The binder covers a largely hydrophobic surface of the addiction module toxin RelE from Gammaproteobacteria. One side of this surface is the target's N-terminal segment, a short strand running into a loop. The other is a patch of aliphatic and aromatic side chains on further strands, and a nearby helix adds an acidic residue.

Target sequence: MMLKASWETPQQLKADIGTASILKGGRVVFNIGGNKYRVILSIRYEQQIAWVRFVGTHAQYDTVDAETI

The binder is a nanobody (VHH), which starts from this sequence: DVQLVESGGGLVQPGGSLRLSCAASGRTDSTFWMGWFRQAPGKEREFIGAILVPLRLVYYALSEKGRFTISRDNSKNTLYLQMNSLRPEDTAVYYCAAHEELILAEGSFGYWGQGTLVTVSS

Backbone model:
């Protein structure tokens, strides 16, 4: 699933979404829905596009490797 | 419940631009997706795209050709559709819609505005 993003750098993203976790290779982990869900994106900051790698609950997230999924 | 009111529709010449607005009120804090649809006379309703509200990420329908831009102003609870290079075939009623689940499904939008008419004609 490809999404249009507005962030130009990882630093801008972290400043905008302070609870985000910045990972290697342009990956980012988000908590949404009041911590009900985890979302992992791969982000191409130069093109401002993001790819969904994972969407799930906390329990589902605990079973995946955020850097390789 | 979420209430949605579209505005900004009207008559515009081919090649022109128009920005539609959708004001949201009520229980907007549980809304994950806000999106735009349109329905031209005699045609089925067409999904344009939606924004994931918490992260402000935009999904555009595969048929979208890059002439339309979806954005949102969180401070005003207002969704926008910027339409550029308008053509007569863009004439339609444009609807704002909201979806309270994280999984995006075009048929699952549960809250709808009344629509705003856009007419593209000489």
């Amino acid at each position: 699933m490809m999404l249009k993003a507005s962030w130009e750098t990882p630093q801008q993203l972290k400043a905008d979404i302070g609870t985000a976790s910045i990972l290697k290779g342009g990956r980012v982990v988000f908590n949404i829905g009041g911590n009900k869900y985890r979302v992992i994106l791969s982000i191409r900051y130069e093109q401002q596009i993001a790819w969904v790698r994972f969407v799930g609950t906390h329990a589902q997230y605990d079973t995946v490797d955020a850097e390789t999924i | 419940d979420v209430q949605l009111v579209e505005s900004g529709g009207g008559l515009v010449q081919p090649g022109g631009s128009l920005r539609l607005s959708c004001a949201a009120s009520g229980r907007t804090d549980s809304t994950f997706w806000m999106g735009w649809f349109r329905q031209a006379p005699g045609k089925e309703r067409e999904f344009i795209g939606a924004i994931l509200v918490p992260l402000r990420l935009v999904y555009y329908a595969l048929s979208e050709k890059g002439r339309f831009t979806i954005s949102r102003d969180n401070s005003k609870n207002t969704l926008y559709l910027q339409m550029n290079s308008l053509r007569p075939e863009d004439t339609a009623v444009y609807y704002c819609a909201a979806h309270e689940e994280l999984i995006l499904a075009e048929g699952s939008f549960g809250y709808w505005g009344q629509g705003t008419l856009v007419t593209v004609s000489s």

Residues are numbered sequentially along each chain, not by an antibody scheme. All structures and binding outcomes here are computed rather than measured, with designs judged by how a model scores their interface.

In the starting design, CDR2 supplies much of the interface. Binder L55 rests on target F30 and I32, binder L57 on target L3, A5 and W7, and binder Y59 on target M1 and L3. Binder R56 forms a salt bridge with target D16, and the backbone of binder V58 hydrogen bonds to that of target K4. From CDR1, F32 lies against target I32, G33 and Y37, and W33 against target M1. From CDR3, L102 meets target I32, Y37 and V55, while L104 also touches target M1.

## Design 1: F32N

The CDR1 mutation F32N is predicted to be neutral, and the starting design remains the running best. The phenylalanine ring covers target I32, G33 and Y37, whereas the smaller, polar asparagine only grazes I32. Binder P54 picks up a contact with target I32, which may offset the loss. The ring appears to matter less than its footprint suggests.

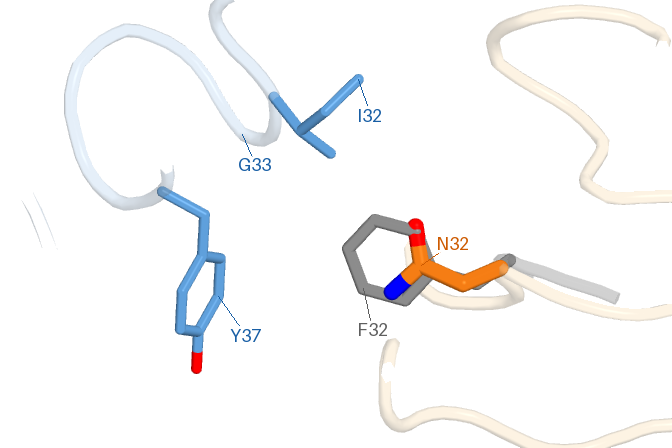
F32N beside target I32, G33 and Y37, with the old side chain in gray, the new one in orange and target residues in blue. In every panel, a dashed line is a polar contact in that particular model; the discussion ignores those that don't recur across predictions.

## Design 2: V58S

V58S, in CDR2, comes out level with the running best in the prediction and is not kept. Serine makes the same backbone hydrogen bond to target K4 as valine does. Because that bond uses no side-chain atoms, it can plausibly survive a change in size and polarity. Binder I103 also gains a contact with target V55, without a net benefit.

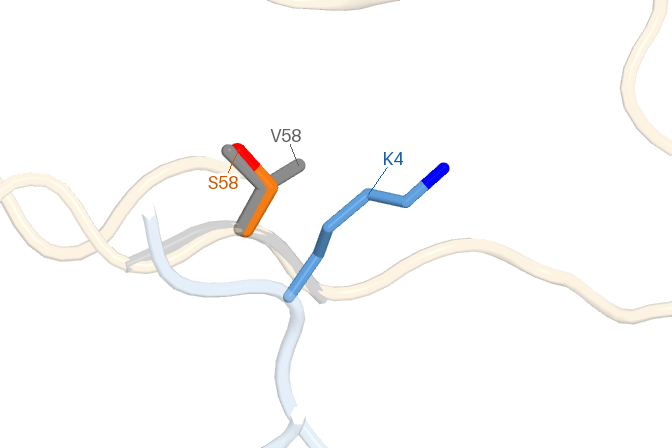
V58S shown with target K4.

## Design 3: V53I

With V53I in CDR2, the nanobody is expected to be a stronger binder, and this design becomes the running best. Neither valine nor isoleucine holds a lasting contact with the target. Binder I103 comes to rest on target V55, but the same contact accompanies the neutral V58S, so it is a poor explanation by itself. The extra methylene may help settle CDR2, though the contacts do not show this.

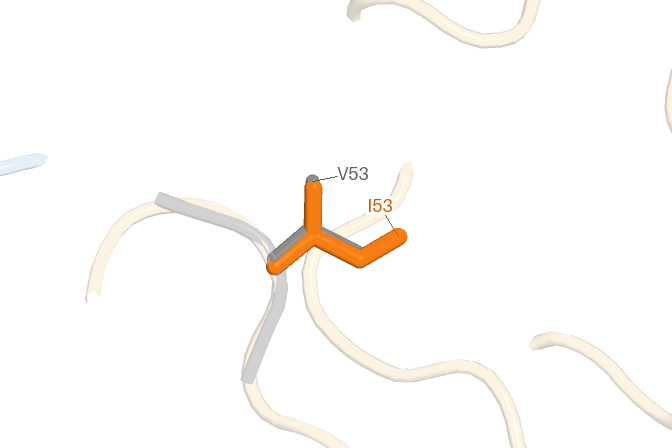
V53I, with no target residue near enough to be drawn.

## Design 4: Y59W

The predicted effect of Y59W in CDR2 is strongly negative, and the mutation is dropped. Tyrosine lies against target M1 and L3, but with tryptophan the model cannot place the binder reliably, so there are no new contacts to compare. One inference is that the larger, fused ring fits poorly against the target's N-terminus, even though it is still aromatic.

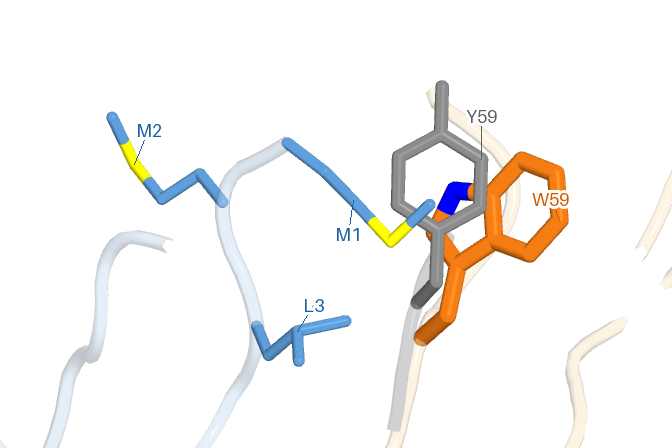
Y59W next to target M1, M2 and L3.

## Design 5: Y59I

At the same position, Y59I comes out far behind the running best in the prediction. The packing of tyrosine on target M1 and L3 again gives way to an uncertain binding geometry. Isoleucine is hydrophobic, but it is short and branched where tyrosine is long and flat. Taken with the tryptophan result, this suggests that the site depends on a particular shape.

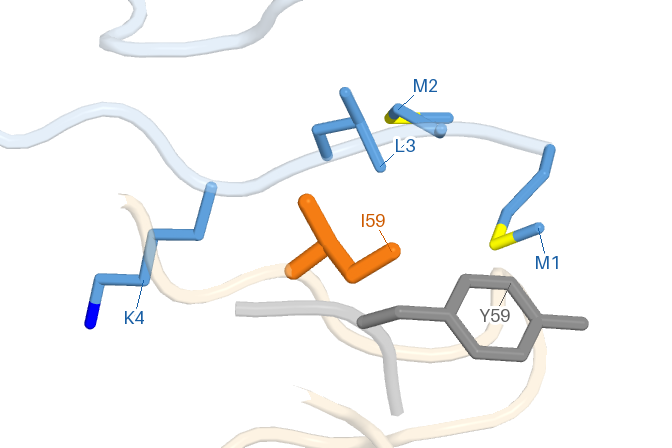
Y59I alongside target M1, M2, L3 and K4.

## Design 6: L55Q

L55Q in CDR2 is predicted to be highly deleterious, leaving the running best unchanged. Leucine sits on the nonpolar side chains of target F30 and I32, while the glutamine variant yields no dependable arrangement of the complex. An amide on this patch would probably give up hydrogen bonds to water without finding good replacements.

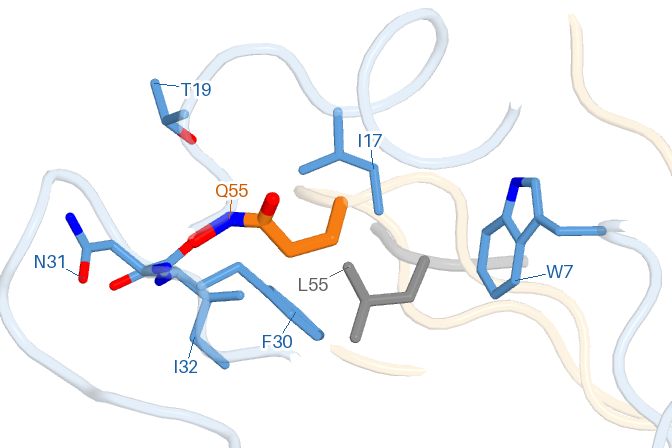
L55Q among target W7, I17, T19, F30, N31 and I32.

## Design 7: I103E

The CDR3 mutation I103E is inferior by the score and is not carried forward. Isoleucine touches target V55, whereas glutamate finds no consistent partner, and neighbouring binder L104 loses its contact with target M1. A carboxylate is a poor match for a valine surface, and its preference for solvent may draw this stretch of CDR3 away from the target.

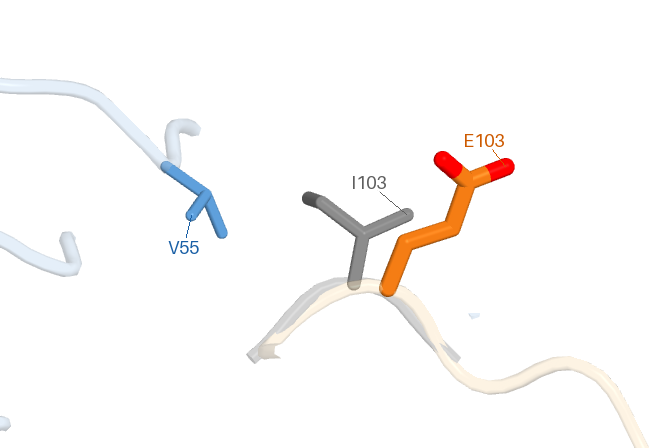
I103E shown with target V55.

## Design 8: L57F

The design carrying L57F in CDR2 is expected to be a much weaker binder than the running best, and it is set aside. Phenylalanine keeps the leucine's contacts with target L3, A5 and W7 and also reaches target F30, L41, I43 and A50. Elsewhere, binder R56 gains packing on target W7, and binder L102 on target V39.

These added contacts do not explain the decline. The ring may crowd a hydrophobic pocket that leucine already fits, since touching more residues need not mean fitting them better.

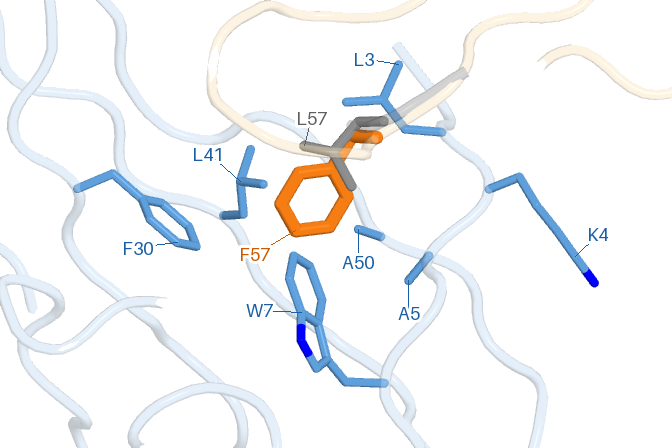
L57F surrounded by target L3, K4, A5, W7, F30, L41 and A50.

## Design 9: L55V

L55V in CDR2 has a large negative predicted effect, so leucine stays. Valine retains target F30 but exchanges target I32 for W7 and I17. Binder L52 now touches target I32, and binder I103 loses target V55. The shorter, beta-branched side chain seems unable to span F30 and I32, and the interface shifts around it. As glutamine also fares badly, position 55 probably needs both the reach and the nonpolar character of leucine.

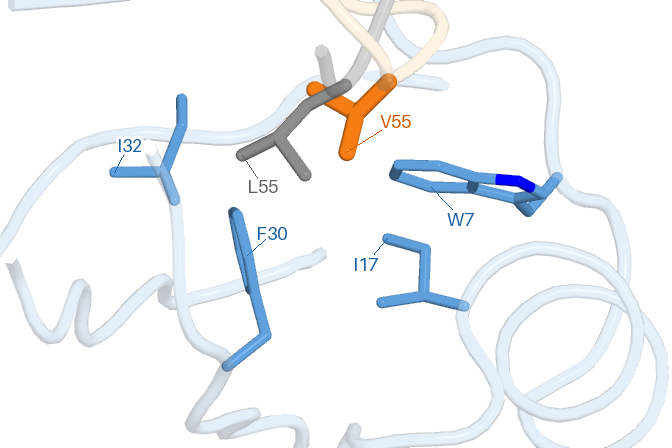
L55V with target W7, I17, F30 and I32.

## Design 10: F32W, L55M, L57D and Y59P

Combining F32W in CDR1 with L55M, L57D and Y59P in CDR2 is predicted to be severely deleterious, and none of these mutations is kept. The original residues cover both the target's N-terminal segment and its patch around F30, I32 and Y37. The variant has no trustworthy placement on either.

Aspartate brings charge to a hydrophobic site, proline removes an aromatic ring and constrains the backbone, and tryptophan and methionine alter the packing shapes. This design alone cannot divide the loss among them.

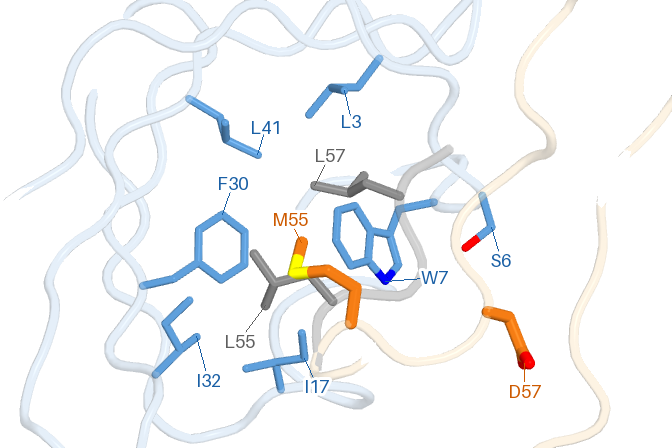
L55M and L57D, with the variant laid onto the earlier design's pose, near target L3, W7, I17, F30, I32 and L41.

## Design 11: L57D

On its own, L57D is far inferior to the running best by the score and is discarded. Leucine nestles against target L3, A5 and W7, but with aspartate the model settles on no convincing complex. The likely cause is the cost of burying a charge among nonpolar groups. This mutation is enough to produce a large drop like that of the previous design, although the other mutations there may also be harmful.

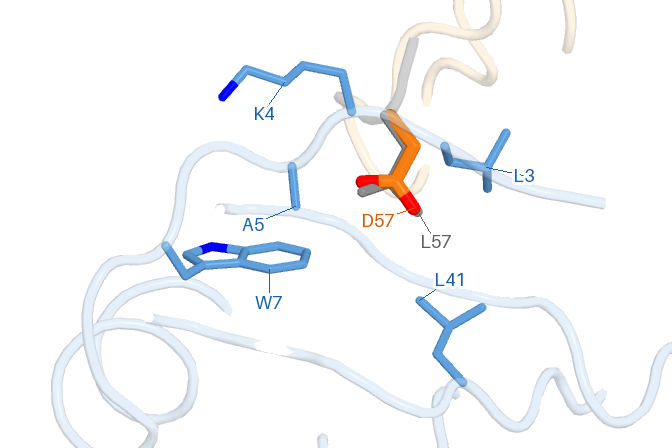
L57D, with the variant laid onto the earlier design's pose, near target L3, K4, A5, W7 and L41.

## Design 12: P54V

P54V in CDR2 comes out ahead in the prediction and joins V53I in the running best. Proline and valine both lie against target I32, so the contacts alone do not account for the gain. Valine may present a better-fitting hydrophobic surface, or removing the proline ring may let the backbone relax next to binder L55.

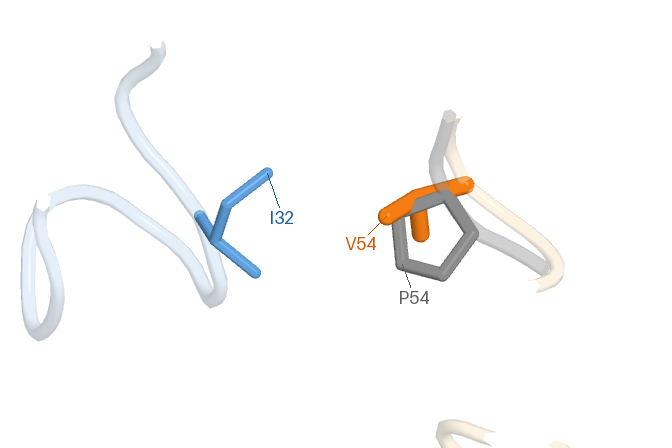
P54V beside target I32.

## Design 13: T31V, H99S, A105S and G107E

Together, T31V in CDR1 and H99S, A105S and G107E in CDR3 are predicted to be beneficial, and all four enter the running best. None of these positions has a persistent target contact before or after, which leaves the improvement unexplained at the interface. An indirect effect on loop conformation is possible. No individual mutation can take the credit, since none is tested alone.

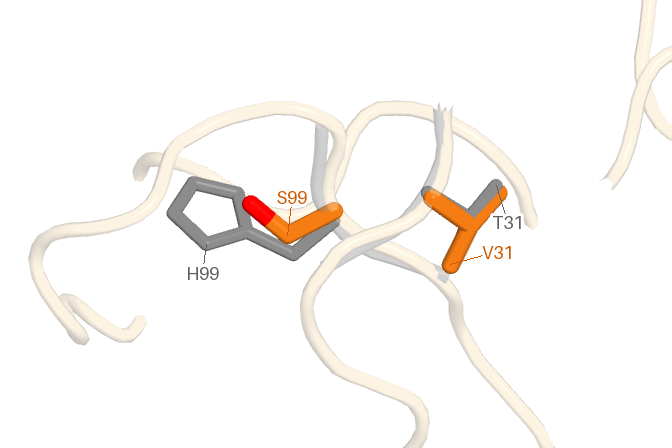
T31V and H99S, with no target residue close enough to appear.

## Design 14: V58A

The predicted effect of V58A in CDR2 is negative, and valine is retained. The backbone hydrogen bond to target K4 is present with either residue, so no lost contact explains the result. Alanine's preference for helical over extended backbones could play a part. Smaller size alone is a doubtful explanation because serine is neutral here, although that comparison uses the starting design as its background.

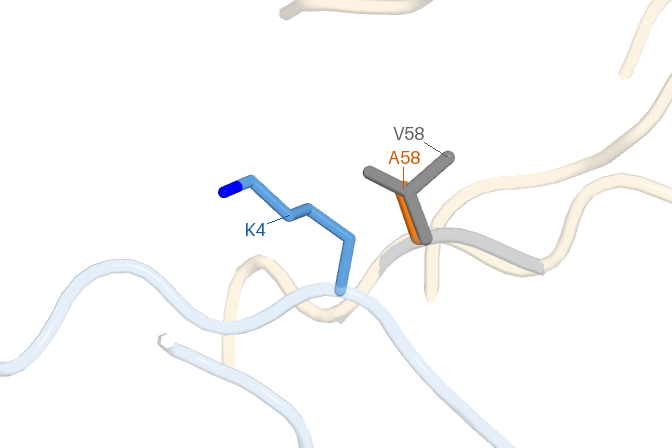
V58A shown with target K4.

## Design 15: L102F

L102F in CDR3 is expected to give a weaker binder and is not adopted. Phenylalanine preserves the leucine's contacts with target I32, Y37 and V55 and extends to target V39, while binder F32 loses its contact with target Y37. Binder positions 32 and 102 share this patch, so a plausible reading is that the bulkier ring disturbs its neighbour's packing.

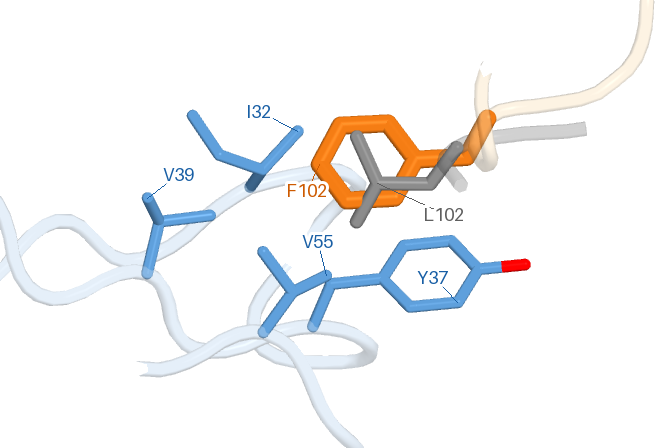
L102F against target I32, Y37, V39 and V55.

## Design 16: L102V

By the score, L102V is about equal to the running best, which keeps its leucine. Valine still reaches target I32, Y37 and V55, and binder F32 gains a contact with target G33. This CDR3 position appears to accept a smaller aliphatic side chain more readily than a larger aromatic one. The same leucine-to-valine change is very costly at binder position 55, showing how much a conservative mutation depends on its setting.

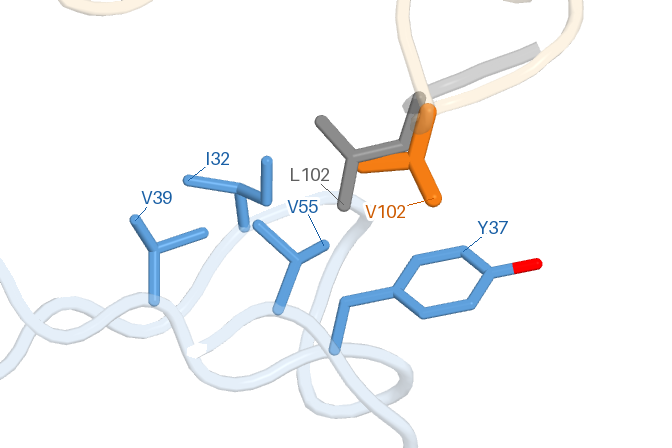
L102V against target I32, Y37, V39 and V55.

## Design 17: Y59Q

Y59Q in CDR2 falls far behind in the prediction, and the running best stands. Glutamine still touches target M1 and L3, but a flexible, polar side chain probably covers them less effectively than a flat ring. With tryptophan and isoleucine also strongly disfavoured, the position seems to need tyrosine's particular size and shape. These designs do not separate the role of its ring from that of its hydroxyl.

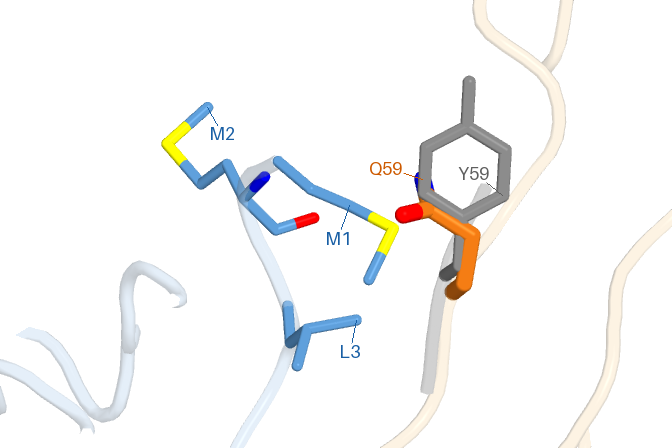
Y59Q next to target M1, M2 and L3.

## The final design

The overall best is design 13, which carries T31V, V53I, P54V, H99S, A105S and G107E. It is expected to be a much stronger binder than the starting design, and its interface is modelled with confidence. Of the mutated residues, only V54 is in steady contact with the target.

Final sequence: DVQLVESGGGLVQPGGSLRLSCAASGRTDSVFWMGWFRQAPGKEREFIGAILIVLRLVYYALSEKGRFTISRDNSKNTLYLQMNSLRPEDTAVYYCAASEELILSEESFGYWGQGTLVTVSS

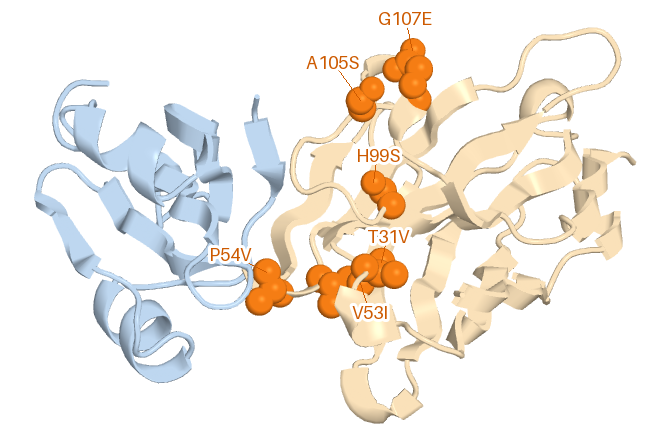
The whole final complex, with the target in pale blue, the binder in pale orange and the side chains that differ from the start as orange spheres.

## What this target wants from a binder

The predictions favour a closely fitted, largely hydrophobic CDR2, with binder positions 55, 57 and 59 carrying the interface. In the final design, L55 lies on target I17, F30 and I32, L57 on target L3, A5, W7 and L41, and Y59 on target M1 and L3. Isoleucine at binder position 53 and valine at 54 improve on the starting residues. Binder V58 holds the backbone bond to target K4, with serine tolerated and alanine disfavoured. The salt bridge from binder R56 to target D16 persists, though its value is untested.

Outside CDR2, the predictions favour an aliphatic residue, leucine or valine, at binder position 102 against target I32, Y37 and V55, and isoleucine over glutamate at 103. Binder position 32 tolerates the loss of its ring, and V31, S99, S105 and E107 are favoured as a set. The changes to avoid, as modelled, are polar or charged side chains at binder positions 55, 57, 59 and 103, shorter branched ones at 55 and 59, and bulkier rings at 57, 59 and 102, even where they add contacts.